# Mutating a nanobody against a PadR-domain protein

The target is a transcription regulator PadR N-terminal domain-containing protein from Mycoplasmatota.

Target sequence: MNDNKNVIFGDTLRGYTEKIILSILSNEDLYGYKINKIIETRTNHSLIFNEATLYTTFQRLEKFGYITSYWVKNDNLPKKKYYAITKEGVSFLANCKFEWKRTKELIDLFL

Starting nanobody, numbered sequentially along the chain like the target: QVQLVESGGGLVQPGRSLRLSCAASGYGSEYLTKAWYRQAPGKQRELVASISYAGSTKYADSVKGRFTISRDNGKNTVYLQMNSLKPEDTAVYYCNVGRGAYWGQGTQVTVSS

Predicted starting complex, target first:
Amino acid sequence: MNDNKNVIFGDTLRGYTEKIILSILSNEDLYGYKINKIIETRTNHSLIFNEATLYTTFQRLEKFGYITSYWVKNDNLPKKKYYAITKEGVSFLANCKFEWKRTKELIDLFL
Amino acid sequence: QVQLVESGGGLVQPGRSLRLSCAASGYGSEYLTKAWYRQAPGKQRELVASISYAGSTKYADSVKGRFTISRDNGKNTVYLQMNSLKPEDTAVYYCNVGRGAYWGQGTQVTVSS
């Protein structure tokens, strides 16, 4: 039974939204809707963020200098705001990956 | 505003190599995804290769193994090394920055014996 793998606890994932977004943006510049679609698809629909949560997270990441944004004009559609990871964002993500690996190794000793 | 300066196009024989360069300038442009597109006569413009700030690359199937995209983030410049050129690589090559936000003027690459 894998039911516990599909349960998303608010506090369990609260601190990881930034890291997930940075990881996605390290592969390509994207706009908010596409970022959410990638998260949804990669997690097999186990994790879907509402737009307010994503927008707040983008604002925080940009305030800290981990991402930057720019507008892309679409033909007959409103402009889309794209996000790109910065040098500081790449460095922060690298540290996050190291800390996650260490954390997983420690927790795996008991679970 | 982002400005793009392209170079490196020309006429070459099949089997030879060319290197395209595109220097970008403008606040924040160094972080944006950079790409090369090409448009052959009678065909639609197609993505050739792209590279993110962190170095993640994508290639069109027709150029895999022959072309290499790279970027120098310190110079805010993207390169396309084109090896083993074939007549079907003949096209106008366009530098693109910011996923369609900014385009270069295009540079002609012609591969002919």

All structures and binding effects described here are computed predictions rather than measurements.

## Candidate 1: Y53W

Predicted binding after Y53W is greatly reduced. In the starting design, Y53 of the binder's CDR2 lies against target T86, K87 and V90, where a loop runs into a helix. With tryptophan there, the nanobody has no reliable placement on the target. The larger double ring may fit this patch poorly, though it also lacks tyrosine's hydroxyl. The starting design remains the current lead.

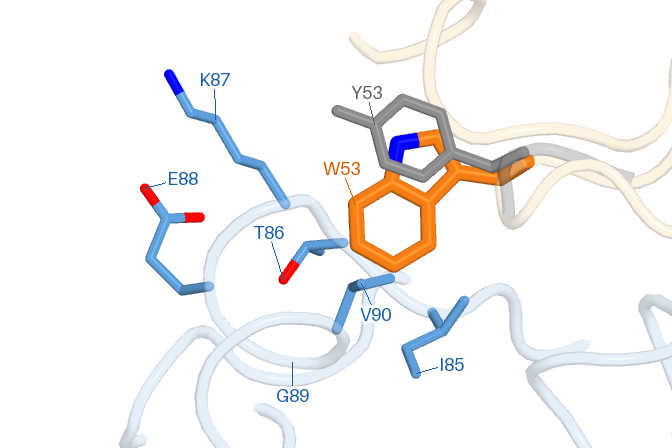
Y53W laid onto the earlier pose near target T86, K87 and V90, with the old side chain gray, the new one orange and target residues blue. In every panel, a dashed line is a polar contact in that particular model; the description keeps to bonds found in a majority of the models.

## Candidate 2: Y31S, Y53E and A101V

Together, Y31S, Y53E and A101V are predicted to weaken binding severely. The binder's Y31, in CDR1, normally rests on target T68, T86 and K87, while its A101, in CDR3, only grazes the target strand at Y70, W71 and V72. Trading both tyrosines for smaller polar residues plausibly removes much of the packing around K87. No convincing complex emerges, however, and the three effects cannot be separated.

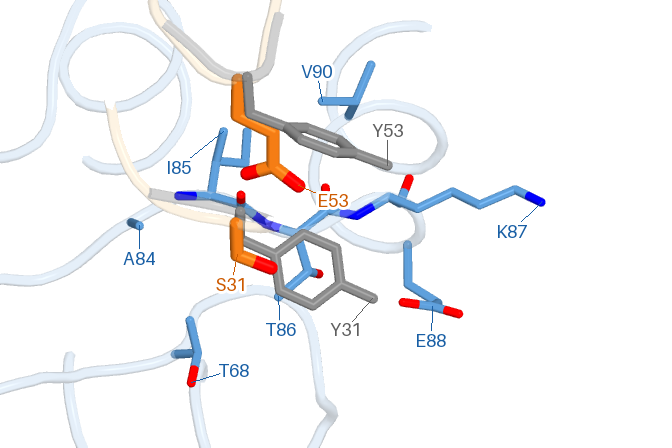
Y31S and Y53E superimposed on the earlier pose, beside target T68, T86, K87 and V90.

## Candidate 3: Y53F, K58F and G98L

Given Y53F, K58F and G98L, we would expect much poorer binding. Phenylalanine keeps the ring at binder position 53, but at 58 it cannot replace lysine's salt bridge to target E28. Leucine adds bulk where the binder's G98 just brushes target Y70 and V72. The binding mode becomes uncertain, and with two other mutations present we cannot say whether the hydroxyl of Y53 matters.

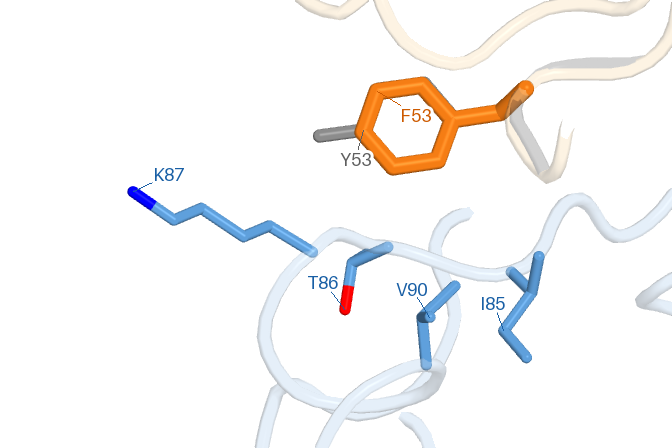
Y53F overlaid on the earlier pose, next to target T86, K87 and V90.

## Candidate 4: Y31L

Put simply, Y31L is predicted to make the nanobody hold on far less tightly. Leucine is still hydrophobic, yet the complex is no longer modelled with confidence. The tyrosine spans target T68 on a strand, T86 in a loop and K87 on a helix, and I suspect a shorter, nonplanar side chain cannot cover all three.

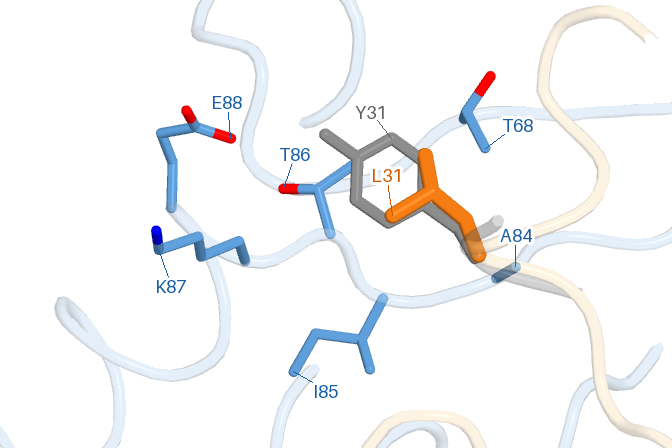
Y31L with target T68, T86 and K87.

## Candidate 5: A101F

All told, the A101F variant is expected to bind more weakly, though the drop is smaller than those so far. The binder's alanine makes only glancing contact with target Y70, W71 and V72, so a ring might seem a way to add packing. Instead, the pose becomes unreliable. Light contact evidently need not mean there is room for a rigid aromatic group.

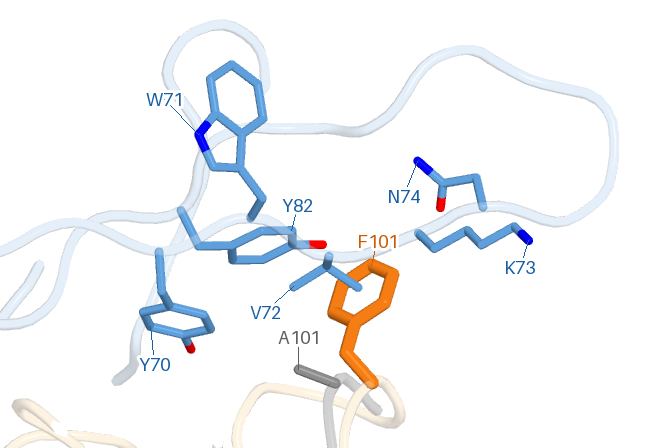
A101F placed on the earlier pose, along target Y70, W71 and V72.

## Candidate 6: Y31R, Y53Q and R99I

The predicted change for Y31R, Y53Q and R99I is a large decrease in binding. Both of the binder's tyrosines around target K87 are replaced, and arginine could bring a positive charge close to that lysine. In CDR3, R99 had formed a salt bridge with target E28, hydrogen-bonded to the D29 backbone and packed against D29 and Y82. Isoleucine cannot reproduce those polar interactions. Without a trustworthy pose or separate variants, no one mutation can be blamed.

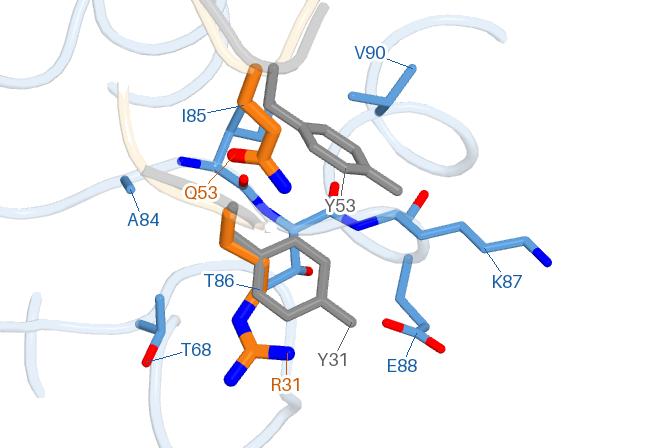
Y31R and Y53Q laid over the earlier pose, near target T68, T86, K87 and V90.

## Candidate 7: Y31I

Computed binding after Y31I falls sharply. As with leucine, the tyrosine's packing on target T68, T86 and K87 gives way to an ill-defined complex. Two aliphatic replacements now behave alike, which suggests that binder position 31 needs more than hydrophobicity: perhaps tyrosine's flat face, its reach or its hydroxyl.

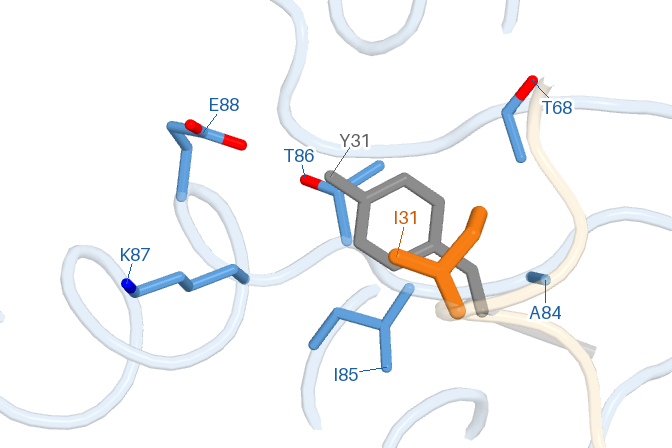
Y31I beside target T68, T86 and K87.

## Candidate 8: A101Y

A101Y is predicted to weaken binding, much as phenylalanine did. Tyrosine offers a hydroxyl to the region around target Y70, W71 and V72, which the binder's alanine scarcely reaches, but again there is no dependable pose. The ring common to both variants is the likelier difficulty.

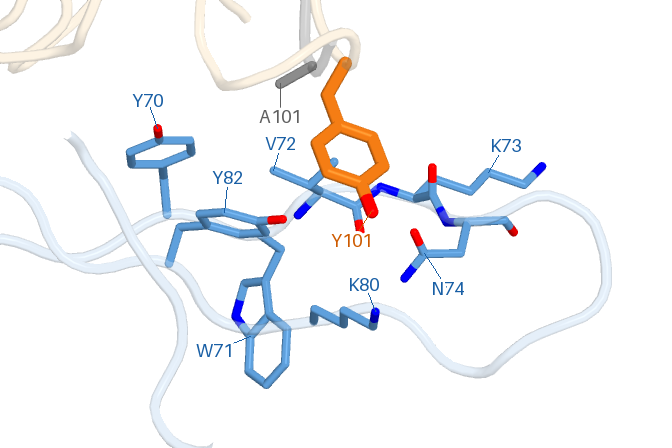
A101Y superimposed on the earlier pose, by target Y70, W71 and V72.

## Candidate 9: Y53S, S56T and A101V

With Y53S, S56T and A101V, expected binding is greatly diminished. Serine is too small to cover target T86, K87 and V90 as the binder's Y53 does. The other mutations are modest, adding a methyl where S56 rests on target N27 and slightly enlarging position 101. Loss of the ring is my first suspect, but the complex is too uncertain to confirm it.

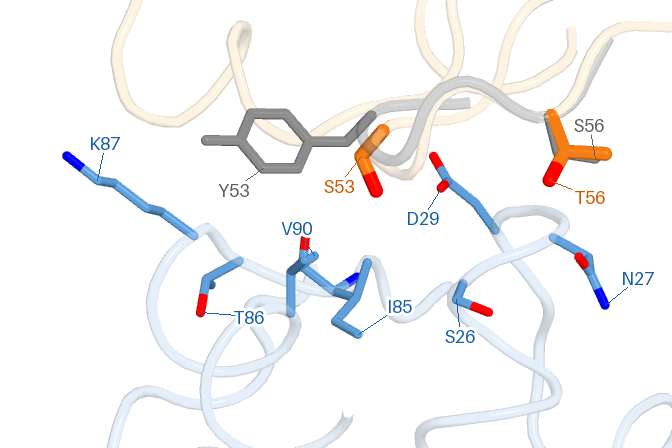
Y53S and S56T overlaid on the earlier pose, with target S26, N27, T86, K87 and V90.

## Candidate 10: S52R

S52R should, by the prediction, leave the nanobody with a far looser grip. The binder's S52, in CDR2, hydrogen-bonds to the backbone of target S26 at the end of a helix. A serine must sit close to make such a bond, so there is probably little space for arginine, and the variant finds no well-defined position on the target.

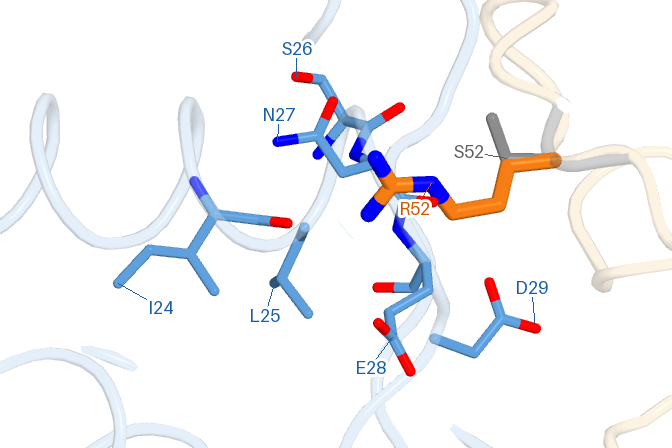
S52R placed on the earlier pose, near target S26, N27 and E28.

## Candidate 11: T33K, S56Y and G98F

The variant with T33K, S56Y and G98F is predicted to bind much more weakly. The binder's T33, in CDR1, nestles against target D29 and hydrogen-bonds to it through both backbone and side chain. Lysine would complement that aspartate's charge, but it is long, and the other mutations put rings where small binder residues met target N27, Y70 and V72. Crowding is a reasonable guess, with no credible pose to show where.

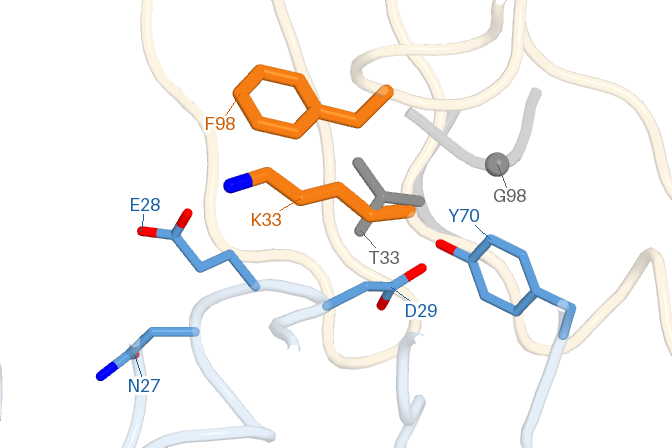
T33K and G98F laid onto the earlier pose, with target E28, D29 and Y70.

## Candidate 12: L32Y, Y53R and R99S

For L32Y, Y53R and R99S, the computed effect is a steep loss of binding. The binder's L32, which packs against target Y70, grows larger. Position 53 gains a positive charge beside target K87, and serine at 99 is too short to keep arginine's reach to target E28, D29 and Y82. Any of these could contribute, and the new contacts cannot be assigned reliably. The starting design is still the current lead.

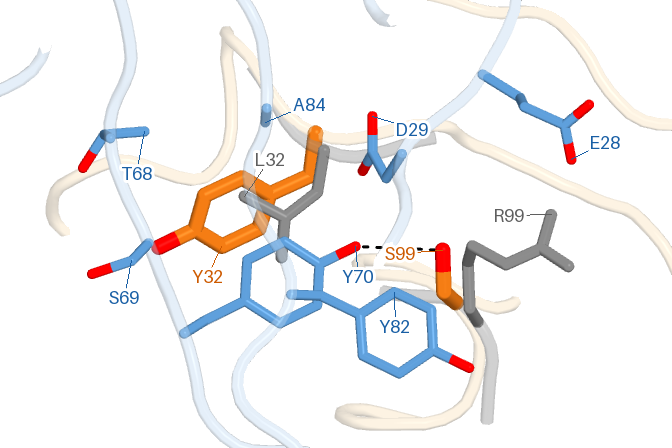
R99S and L32Y among target E28, D29, Y70 and Y82.

## Candidate 13: T33A

Predicted binding after T33A is improved. The binder's alanine keeps the backbone hydrogen bond to target D29 and still packs against it, while the bonds made by threonine's hydroxyl disappear. The contacts alone do not explain the gain. Possibly the smaller residue lets the backbone settle more comfortably, or the hydroxyl never repaid the cost of shedding water. This variant becomes the current lead.

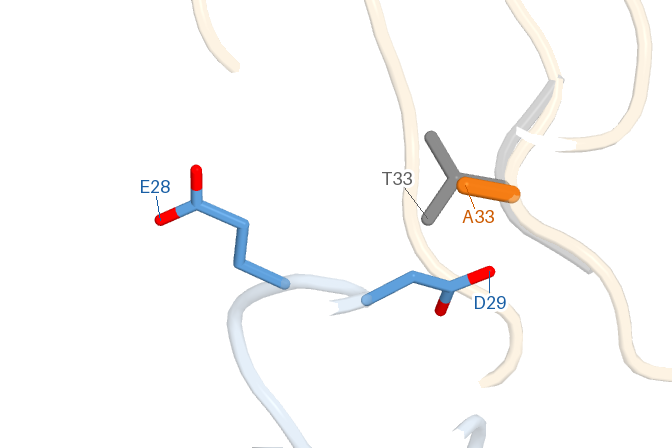
T33A next to target E28 and D29.

## Candidate 14: A33Y, A54L and G100V

Added to the current lead, A33Y, A54L and G100V are predicted to weaken binding greatly. Each enlarges a small binder residue: A33 against target D29, A54 against target S26, and G100, which lightly touches target V72 and N74. Valine also restricts the backbone freedom that glycine gives CDR3. The placement is no longer secure, consistent with overfilling a close interface, though the responsible site is unknown. Only T33A is carried forward.

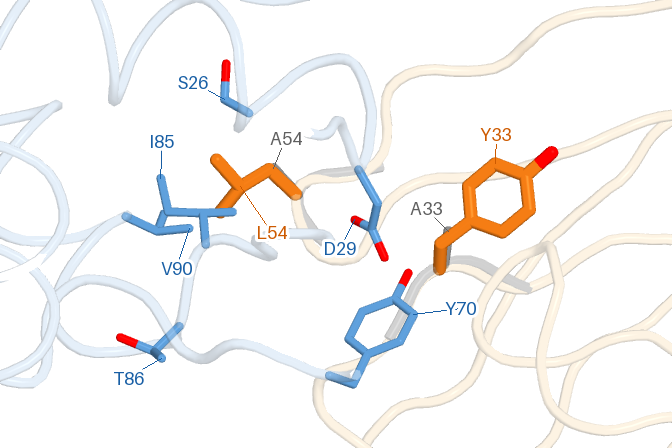
A33Y and A54L superimposed on the earlier pose, near target S26 and D29.

## Candidate 15: S56T, R99V and A101Q

Given S56T, R99V and A101Q, we would expect much stronger binding. In the current lead, the binder's S56 both touches and hydrogen-bonds to target N27. Threonine keeps these contacts and adds a hydrogen bond to the backbone of target S26. Glutamine at binder position 101 turns a faint contact into a hydrogen bond with the backbone of target W71. A flexible amide may suit this strand better than the rings tried earlier.

Meanwhile, R99V gives up the salt bridge to target E28 and the contacts with D29, retaining only the packing on Y82. Arginine's polar interactions are thus dispensable in this combination, though we cannot tell which mutation drives the gain. All three join T33A in the current lead.

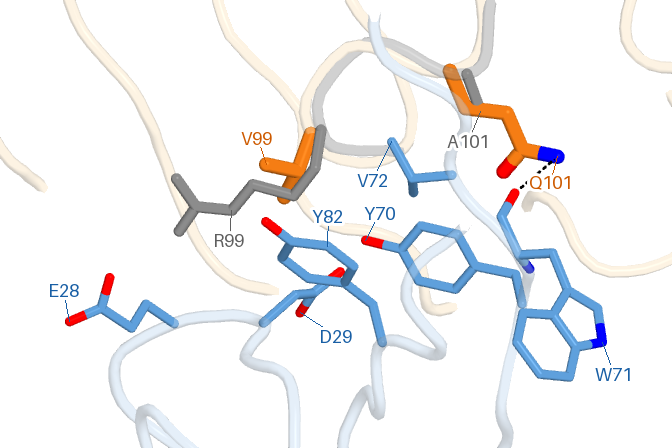
R99V and A101Q with target E28, D29, W71 and Y82.

## Candidate 16: L32G, A33T and Y53I

Put simply, L32G, A33T and Y53I are predicted to loosen binding considerably. Here the complex is defined well enough to inspect. Glycine at binder position 32 loses the packing on target Y70 and only skims D29, A84 and I85. Isoleucine at 53 keeps target K87 but no longer reaches T86 or V90. Threonine at 33 regains a hydrogen bond to target D29 but loses the packing there.

The effects spread. The binder's Y31 no longer packs on target K87, nor T56 on target N27, and Q101 loses its bond to target W71. New contacts with target Y70, a backbone hydrogen bond from V99 and packing from Q101, apparently do not compensate. The current lead is unchanged.

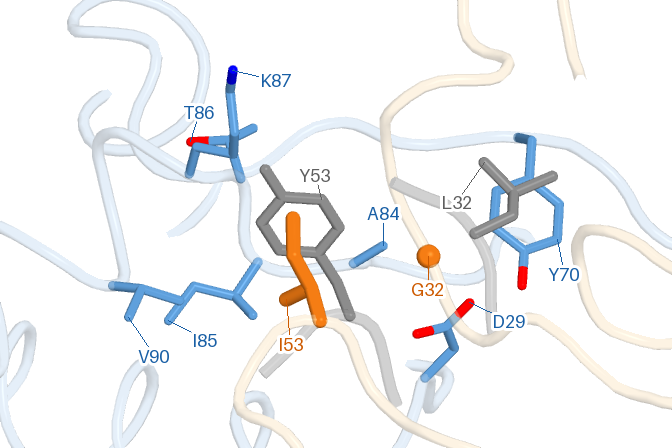
Y53I and L32G near target Y70, T86, K87 and V90.

## Candidate 17: V99F

All told, the V99F variant is expected to bind far more weakly. The binder's valine packs on target Y82, whereas phenylalanine leaves the whole pose in doubt. Arginine was accommodated here in earlier designs, so the trouble is probably the ring's width and rigidity rather than size alone.

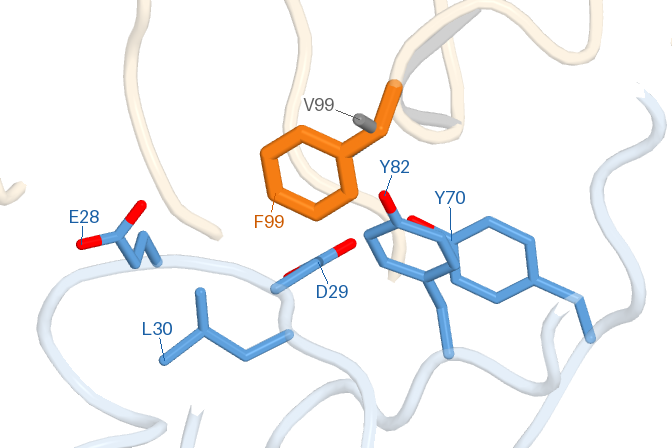
V99F overlaid on the earlier pose, beside target E28, D29, Y70 and Y82.

## What this target wants from a binder

The best design is candidate 15, carrying T33A, S56T, R99V and A101Q. It has a confidently modelled interface and is predicted to bind far better than the starting nanobody.

Final sequence: QVQLVESGGGLVQPGRSLRLSCAASGYGSEYLAKAWYRQAPGKQRELVASISYAGTTKYADSVKGRFTISRDNGKNTVYLQMNSLKPEDTAVYYCNVGVGQYWGQGTQVTVSS

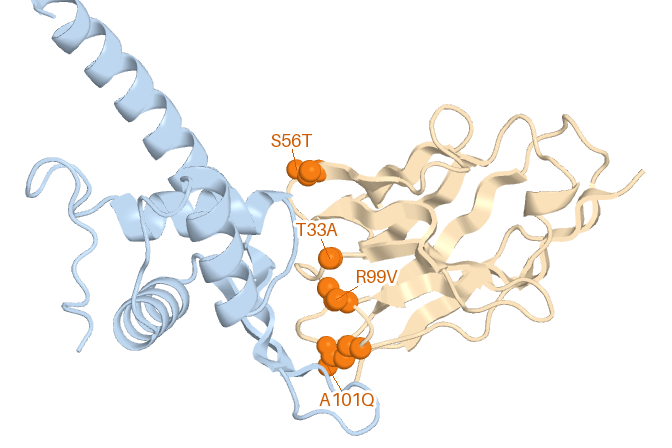
The whole final complex, with the target pale blue, the binder pale orange and side chains that differ from the start as orange spheres.

The predictions favor keeping the binder's Y31 and Y53, which together cover target T68, T86, K87 and V90. Single mutations support both tyrosines. The binder's L32 on target Y70 and the salt bridge from its K58 to target E28 also look worth keeping, although neither was changed alone.

Along target S26 to D29, the predictions favor small binder residues: alanine at 33 with its backbone bond to D29, serine at 52 and threonine at 56 bonding to the S26 backbone, and alanine at 54 for close packing. Against the target's strands, the favored combination has a compact valine at 99 on Y82 and a flexible glutamine at 101 reaching the W71 backbone.

They disfavor aliphatic replacements at binder position 31, tryptophan at 53, arginine at 52 and aromatic rings at 99 or 101. Adding bulk at several small residues at once also fares poorly. Overall, the predictions favor close fit and hydrogen bonds to the target's backbone, with the two tyrosines left in place.